# Fitting a minibinder to an Apea-like HEPN domain

How does a small protein cover exposed hydrophobic side chains while satisfying the charged and polar groups around them? That is the problem posed by this largely helical site on an Apea-like HEPN domain-containing protein from an unclassified Okeania.

Target sequence: MRVYYTPIRHTKDLFLSFAQAIEGFYRIHHNGKYCDDSVFDNIREELKKVFSAELKKHKVKEEYHESLLNKTKYWNEFSLKERLENLFKDEKISSCLPDRLFENSDAKDKFVKQVRDTRGSLTHPTSKTNKTKSKYIVTDSDLTLLTTKLKIILEVCLLETLKIPPPKIKSIIEQPY

The binder has 77 residues, with two helices joined by a loop.

Starting sequence: EDFNLEDAREIRRIIGKFFADIEENIGERSEKPFDDDDLDSDEDEEFYEKTQKKLEEAFKEFLKKLKKIYKKLKERR

The predicted pose of the binder on its target:
Amino acid sequence: MRVYYTPIRHTKDLFLSFAQAIEGFYRIHHNGKYCDDSVFDNIREELKKVFSAELKKHKVKEEYHESLLNKTKYWNEFSLKERLENLFKDEKISSCLPDRLFENSDAKDKFVKQVRDTRGSLTHPTSKTNKTKSKYIVTDSDLTLLTTKLKIILEVCLLETLKIPPPKIKSIIEQPY
Amino acid sequence: EDFNLEDAREIRRIIGKFFADIEENIGERSEKPFDDDDLDSDEDEEFYEKTQKKLEEAFKEFLKKLKKIYKKLKERR
């Protein structure tokens, strides 16, 4: 029953850790990119030329140019939201999830948005540029529920990687730790 | 051959230990972002990449271990 004695800061750390764990697993086992790296690299080089010219034209300090150009480095990568959506579309994964975890596809969509927006909120708490606060940001008590769902999804993914048959995966997930 | 309830409990226990290691070793987060969409500085990018590399290595090592255990359980049946 360690969850009941965990400080609130530790609860946020657990959520962030398992959100990052899902991304790490996805990168190992899936491509997770919009296009081939060679295609993207060609596109990125042309984008960087145009962006660099605009930075010079608008007299942006030269010391900031490399940092701004480097922000395009990860644009070929799926977002966490997209990674979770793709896992839910994968029959090998979705068929192994306990039925009680998500009532319907709307519940899955809500969960994905909650993870995305709650992670964004926790990693950028001082942002003043948000015009509207997301209704999907969850706090304290609901954060443990999000984390539990992420852990179950990750368990299914790990077990599916071993080619364990889906009925056996469901049986394993029902056991206590 | 059937994968019995006892084997299911063993595998779930092993996964639980791995999750406890995640909670202990990478659960203490700084204020640094780990979302690649929001990297704002070279220091944030370096921290994110280092943390992701540690996670990926931990998953690879755990999957090798889990695969060996699963094979052993199947061979005993």
């Amino acid at each position: 029953m360690r969850v009941y004695y965990t400080p609130i800061r530790h609860t946020k750390d657990l959520f962030l850790s398992f959100a990052q764990a899902i991304e790490g697993f996805y990168r190992i086992h899936h491509n997770g990119k919009y296009c081939d790296d060679s295609v993207f690299d060609n596109i990125r080089e042309e984008l960087k030329k145009v962006f660099s010219a605009e930075l010079k034209k608008h007299k942006v300090k030269e010391e900031y140019h490399e940092s701004l150009l480097n922000k395009t480095k990860y644009w070929n990568e799926f977002s966490l939201k997209e990674r979770l959506e793709n896992l839910f579309k994968d029959e090998k994964i979705s068929s192994c999830l306990p039925d009680r975890l998500f009532e319907n596809s709307d519940a899955k969509d809500k969960f994905v948005k909650q993870v995305r927006d709650t992670r964004g909120s926790l990693t950028h708490p001082t942002s003043k540029t948000n015009k509207t606060k997301s209704k999907y940001i969850v706090t304290d008590s609901d954060l443990t529920l999000l984390t539990t769902k992420l852990k179950i999804i990750l368990e299914v993914c790990l077990l599916e990687t071993l080619k364990i048959p889906p009925p056996k995966i469901k049986s394993i997930i029902e056991q206590p730790y | 051959e059937d994968f019995n309830l006892e084997d299911a409990r063993e595998i779930r226990r092993i996964i639980g230990k791995f999750f406890a290691d995640i909670e202990e070793n990478i659960g203490e987060r700084s204020e640094k972002p780990f979302d690649d969409d929001d990297l704002d500085s070279d220091e944030d990018e370096e921290f994110y990449e280092k943390t992701q590399k540690k996670l990926e290595e931990a998953f690879k090592e755990f999957l090798k271990k889990l695969k060996k255990i699963y094979k052993k359980l199947k061979e005993r049946r």

Every structure and every change in binding here is computed from modelled interfaces, and none is measured. Each design mutates the best binder so far, called the template.

## Lysine in place of Arg12

Q: Does lysine in place of Arg12 improve binding?

A: Yes, predicted binding goes up. From the first helix, lysine keeps arginine's salt bridge to target Glu155 and its hydrogen bonds to the backbone of target Ile173 and Gln175. It gives up a hydrogen bond to target Tyr177 and gains contact with neighbouring Pro176. Its compact charged tip may fit this spot more easily. This design becomes the template.

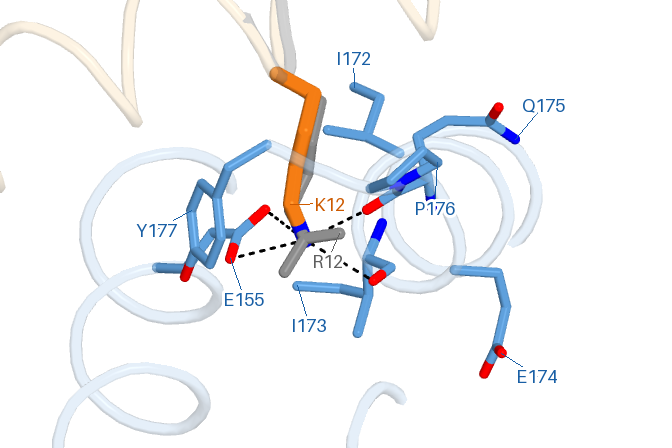
Lysine in place of Arg12 near target Glu155 and Ile172 through Tyr177, with the old side chain gray, the new one orange and target residues blue. These views use one predicted model apiece and draw its polar contacts as dashes; a bond that most other predictions lack is treated as absent in the text.

## Threonine in place of Ile26

Q: Is weaker binding predicted with threonine in place of Ile26?

A: No, comparable binding is expected. On the first helix, isoleucine rests against target Ser17, whereas threonine hydrogen-bonds to it, apparently an even trade. The template stands.

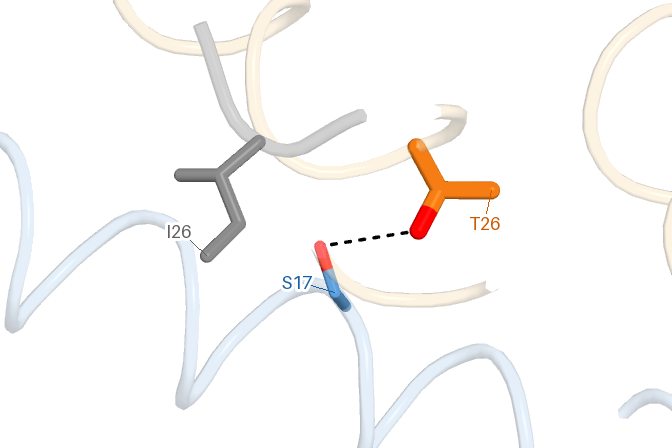
Threonine in place of Ile26 beside target Ser17, with the old binder overlaid on the new pose.

## Leucine in place of Phe59

Q: Could leucine in place of Phe59 weaken the interaction?

A: Unlikely; it is predicted to strengthen it. This second-helix position keeps target Ala21, Gly24 and Ile28 but no longer reaches Phe25, Leu154 or Leu158. Elsewhere, binder Lys12 and Arg29 gain hydrogen bonds, although binder Glu45 loses a salt bridge. Perhaps the smaller side chain lets the helices settle better. Leu59 joins the template.

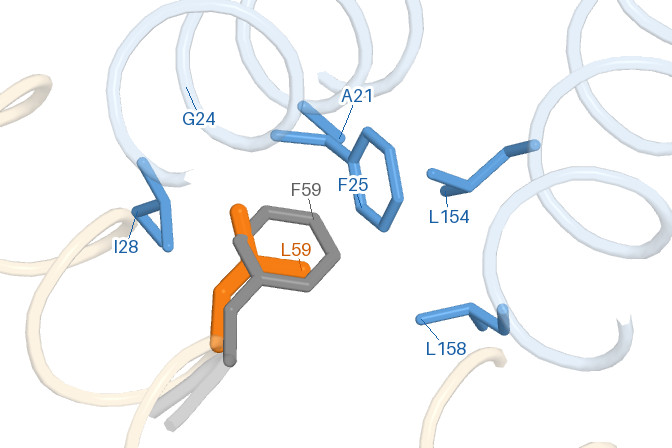
Leucine in place of Phe59 among target Ala21, Gly24, Phe25, Ile28, Leu154 and Leu158.

## Glutamate in place of Ser41

Q: Is binding lost with glutamate in place of Ser41?

A: No, it is predicted to be preserved. Early in the second helix, serine only grazes target Ser67 and Lys71, and glutamate finds no lasting partner. Binder Asp42 gains a salt bridge while binder Glu49 loses one, which may even out. The template is unchanged.

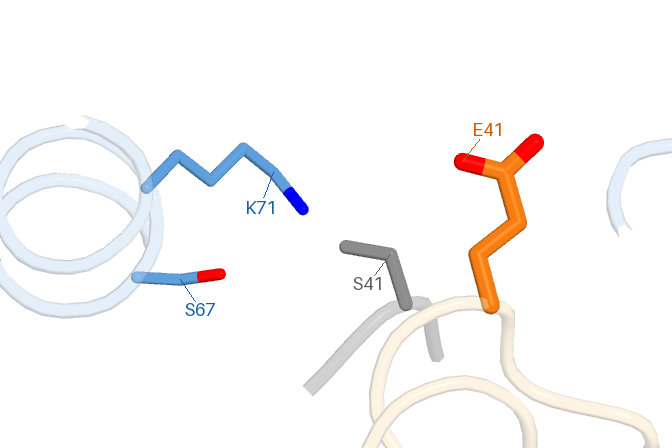
Glutamate in place of Ser41, with target Ser67 and Lys71.

## Alanine in place of Arg9, leucine in place of Glu23, lysine in place of Arg29, tyrosine in place of Leu59

Q: Do these four mutations make the binder bind better?

A: No, predicted binding is far worse, and the binder shifts position. On its first helix, Ala9 stays marginal, Leu23 forfeits the salt bridge to target Lys151, and Lys29 loses arginine's hydrogen bonds to target Asp13, Ser17 and Gln20. On the second, Tyr59 leaves target Ala21 and Gly24 and hydrogen-bonds to target His29 and Thr161. Lost polar contacts and added bulk could both contribute, but their effects cannot be separated. None is kept.

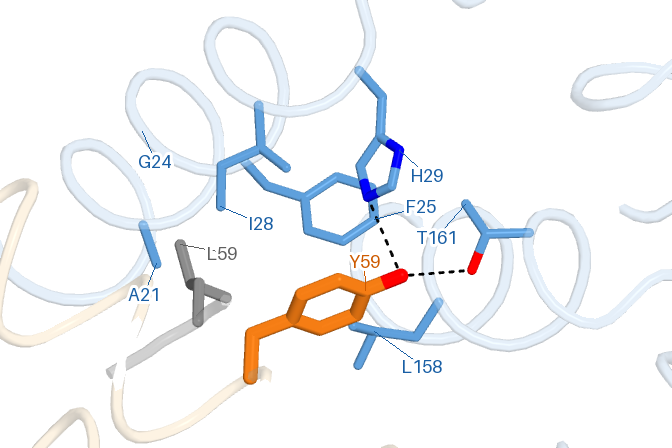
Tyrosine in place of Leu59, with target Ala21, Gly24, His29 and Thr161.

## Alanine in place of Leu66

Q: Would one expect alanine in place of Leu66 to bind less well than the template?

A: Yes, weaker binding is expected. Leucine on the second helix spans target Leu158 and Leu162, while alanine reaches only the latter. A methyl group probably leaves this hydrophobic patch poorly covered. Leu66 stays.

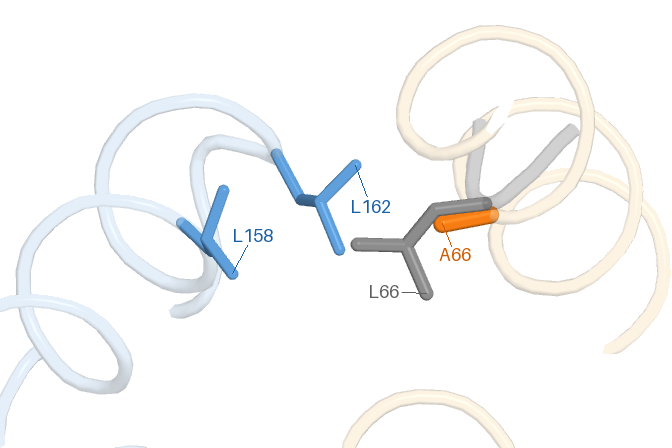
Alanine in place of Leu66, with target Leu158 and Leu162.

## Glutamate in place of Gln52

Q: Could glutamate in place of Gln52 weaken the interaction?

A: Unlikely; modelled binding stays similar. This second-helix position exchanges hydrogen bonds with target Gln20 for a salt bridge to target Arg27. The new negative charge also lies near the target's Glu23, and repulsion may cancel the benefit. The template keeps glutamine.

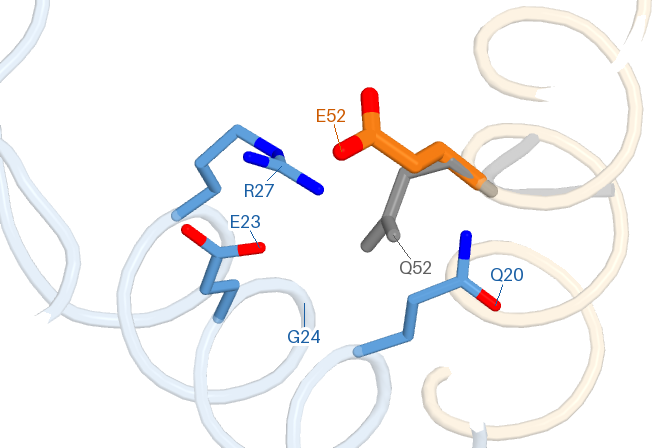
Glutamate in place of Gln52, with target Gln20, Glu23 and Arg27.

## Methionine in place of Phe19

Q: Is binding lost with methionine in place of Phe19?

A: No, it holds in the prediction. From the first helix, methionine still meets target Phe18, Leu154 and Glu155, though it misses the ring's contacts with target Lys151, Leu158 and Tyr177. The binder's own Phe18 now reaches target Leu158, possibly compensating. Phe19 remains.

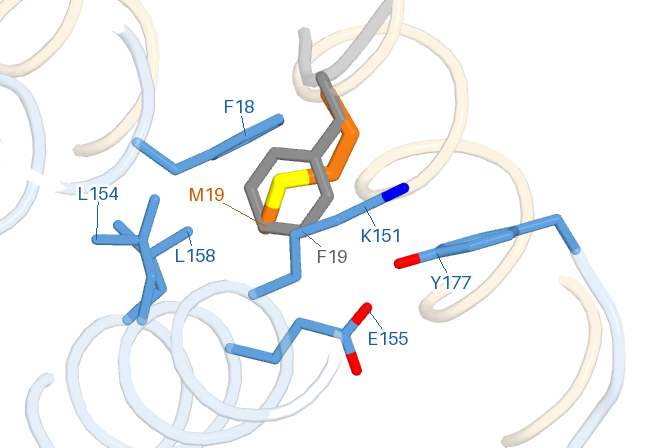
Methionine in place of Phe19, with target Phe18, Leu154, Glu155 and Leu158.

## Leucine in place of Ile11, aspartate in place of Ala20, alanine in place of Phe34, aspartate in place of Gln52

Q: Does this combination improve binding?

A: No, predicted binding stays about the same. Binder positions 11 and 20 in the first helix and 34 in the loop have little or no target contact before or after. Asp52, like glutamate earlier, trades hydrogen bonds with target Gln20 for a salt bridge to target Arg27, plausibly another balanced exchange. The template stands.

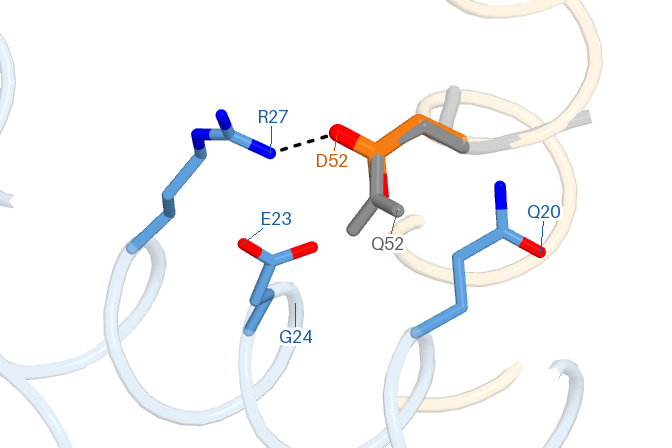
Aspartate in place of Gln52, with target Gln20, Glu23 and Arg27.

## Valine in place of Glu1, tryptophan in place of Lys12, alanine in place of Glu49, isoleucine in place of Thr51

Q: Is weaker binding predicted with these four mutations?

A: No, comparable binding is expected. Trp12 loses the salt bridge to target Glu155 but adds packing against target Leu159 and still hydrogen-bonds to the target backbone. On the second helix, Ala49 drops polar links to target Lys73 and Tyr74, and Ile51 drops one to target Gln20. The binder's first residue is peripheral either way. Added hydrophobic burial may offset the losses. None of these is carried forward.

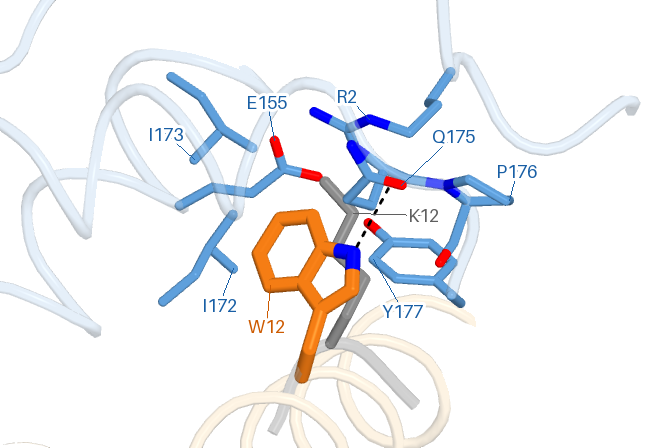
Tryptophan in place of Lys12, with target Glu155, Ile172, Gln175, Pro176 and Tyr177.

## Leucine in place of Asp42, arginine in place of Leu55, lysine in place of Leu63, tryptophan in place of Tyr70

Q: Could these second-helix mutations weaken the interaction?

A: Yes, they are predicted to weaken it greatly, and the binder moves. Leu42 loses a hydrogen bond to target Ser67, and Trp70 exchanges target Leu162 for Pro165. Arg55 and Lys63 hydrogen-bond to target Gln20 and His29 respectively, but put charges where leucines lie against target Ala21 and Leu158 in the template. Stripping water from charges is costly, a plausible explanation that this combined design cannot isolate. The template is retained.

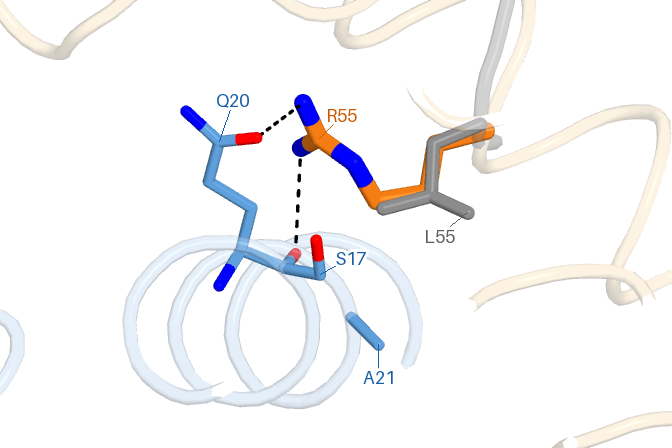
Arginine in place of Leu55, with target Ser17, Gln20 and Ala21.

## Glutamate in place of Asp2

Q: Is binding lost with glutamate in place of Asp2?

A: No, computed binding is preserved. In the binder's N-terminal tail, either acid merely brushes target Lys168, so extra length seems to offer little. Asp2 stays.

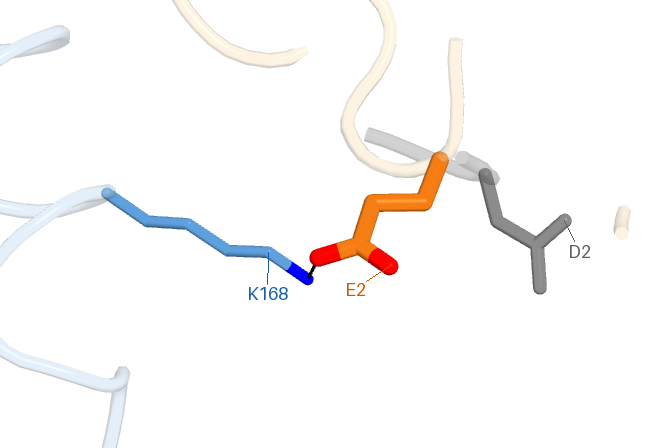
Glutamate in place of Asp2 near target Lys168, with the old binder overlaid on the new pose.

## Leucine in place of Phe3, glutamate in place of Ala8, aspartate in place of Ala20, isoleucine in place of Leu55

Q: Do these four mutations improve binding?

A: Yes, predicted binding goes up. On the first helix, where alanine scarcely reaches target Ile172, Glu8 lies against it, forms a salt bridge with target Lys168 and hydrogen-bonds to target Ser171 and Gln175. In the tail, Leu3 trades packing against target Lys168 and Ile172 for Ile164, while its backbone hydrogen-bonds to that lysine.

On the second helix, Ile55 keeps target Gln20 and Ala21 and adds Ser17. Binder Asp20 has no lasting partner. The Glu8 network is an attractive explanation, but credit belongs to the set. All four enter the template.

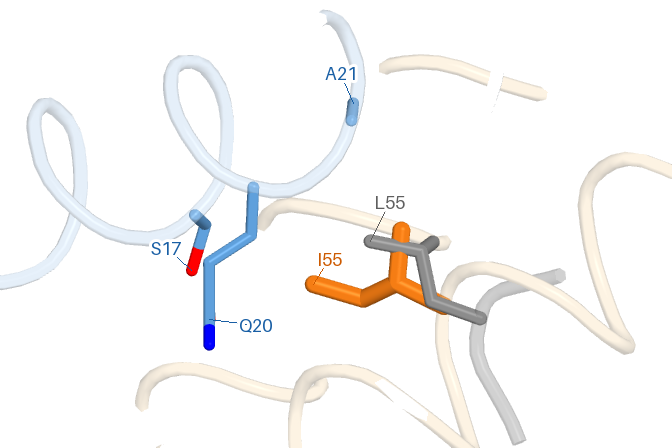
Isoleucine in place of Leu55, with target Ser17, Gln20 and Ala21.

## Proline in place of Leu66

Q: Would one expect proline in place of Leu66 to bind less well than the template?

A: Yes, far weaker binding is expected. Like alanine, proline keeps target Leu162 and loses Leu158. It also lacks the amide hydrogen a helix needs, so it may distort the second helix. Consistent with that, the binder repositions, and even its distant Leu3 and Glu8 lose hydrogen bonds. Leu66 stays.

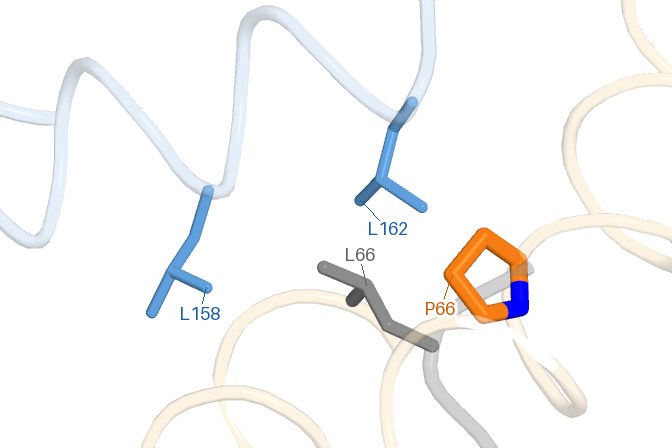
Proline in place of Leu66, with target Leu158 and Leu162.

## Methionine in place of Leu3

Q: Could methionine in place of Leu3 weaken the interaction?

A: Unlikely; it is predicted to stay similar. Both hydrophobic side chains reach from the tail to target Ile164, and the hydrogen bond to target Lys168 uses the backbone they share. The template keeps leucine.

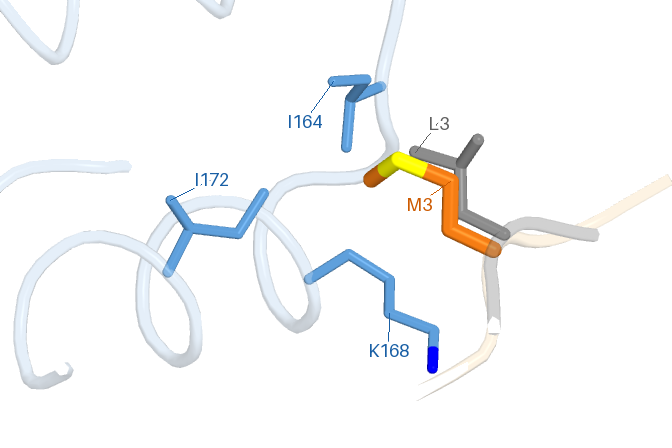
Methionine in place of Leu3, with target Ile164, Lys168 and Ile172.

## Glutamate in place of Ser41, on the current template

Q: Is binding lost with glutamate in place of Ser41 in this setting?

A: No, modelled binding is again preserved. Serine now skims target Pro125, and glutamate hydrogen-bonds to target Thr126. Such a bond at the rim probably gains little over bonding to water. Ser41 remains.

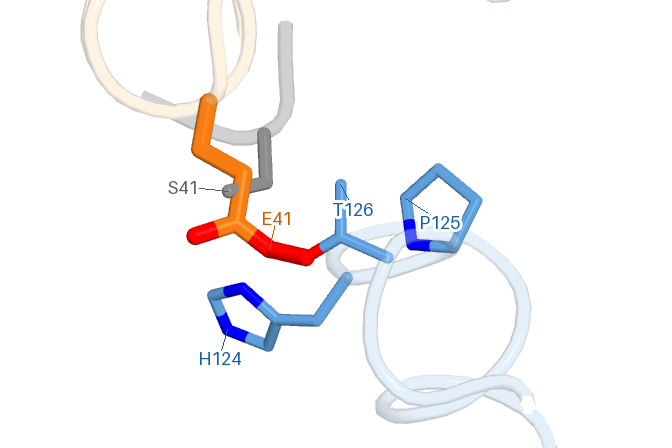
Glutamate in place of Ser41, with target His124, Pro125 and Thr126.

## Tyrosine in place of Phe19, lysine in place of Ile26, glycine in place of Asp35, glycine in place of Ser41

Q: Does this set make the binder bind better?

A: No, predicted binding stays about the same. On the first helix, Tyr19 keeps much of the ring's packing and adds hydrogen bonds to the backbone of target Lys151 and Glu155, but loses target Leu158. Lys26 retains target Asp13 and loses Leu14. In the loop, Gly35 gains a backbone hydrogen bond to target Leu122, while nearby Gly41 gives up a faint contact. Gains and losses appear to balance, and the template stands.

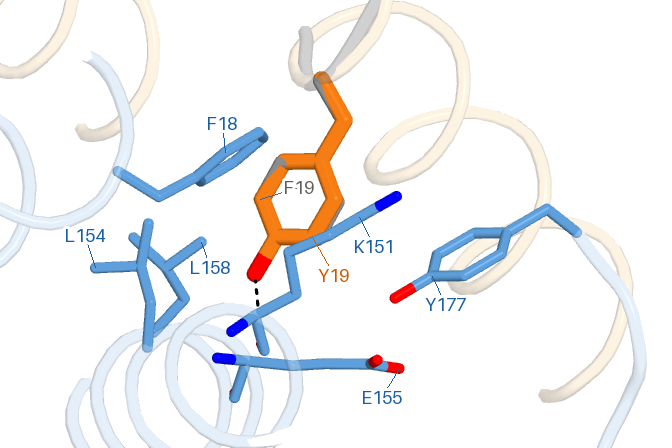
Tyrosine in place of Phe19, with target Phe18, Lys151, Glu155 and Leu158.

## What this target wants from a binder

The best design overall has leucine in place of Phe3, glutamate in place of Ala8, lysine in place of Arg12, aspartate in place of Ala20, isoleucine in place of Leu55 and leucine in place of Phe59. It is predicted to bind far better than the starting design.

Final sequence: EDLNLEDEREIKRIIGKFFDDIEENIGERSEKPFDDDDLDSDEDEEFYEKTQKKIEEALKEFLKKLKKIYKKLKERR

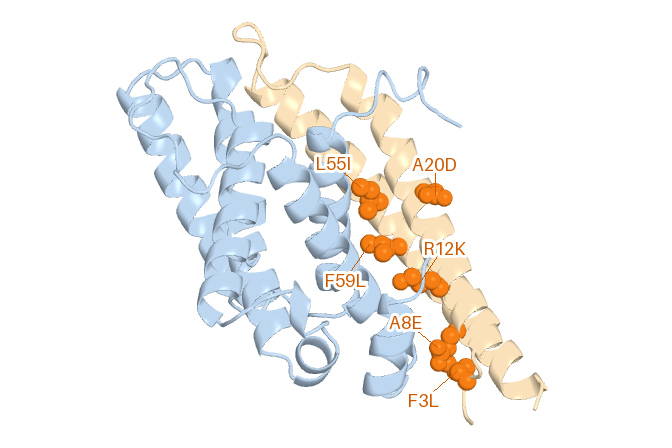
The final complex, with the target pale blue, the binder pale orange and side chains that differ from the start as orange spheres.

The predictions favor a hydrophobic face on the binder's second helix, sized to fit. Ile55 and Leu59 cover the area around target Ala21, while Leu63, Leu66 and Tyr70 extend across target Leu158, Leu162 and Ile164. Single mutations give the clearest evidence: leucine is preferred to the larger phenylalanine at binder position 59, and to the smaller alanine at 66.

On the first helix, they favor lysine over arginine at position 12, between target Glu155 and the backbone near target Gln175. Binder position 19 suits a large, mostly nonpolar side chain, which need not be aromatic. Binder Leu3 and Glu8 near target Lys168 are supported only as part of a group, as is Ile55. The case for keeping binder Glu23 and Arg29, opposite target Lys151 and Gln20, also rests on a combined design.

The predictions give little reward for exchanging one polar contact for another at the rim. They argue against shortening binder Leu66 or putting proline there and, less certainly, against tyrosine at binder position 59 or positive charges at 55 and 63.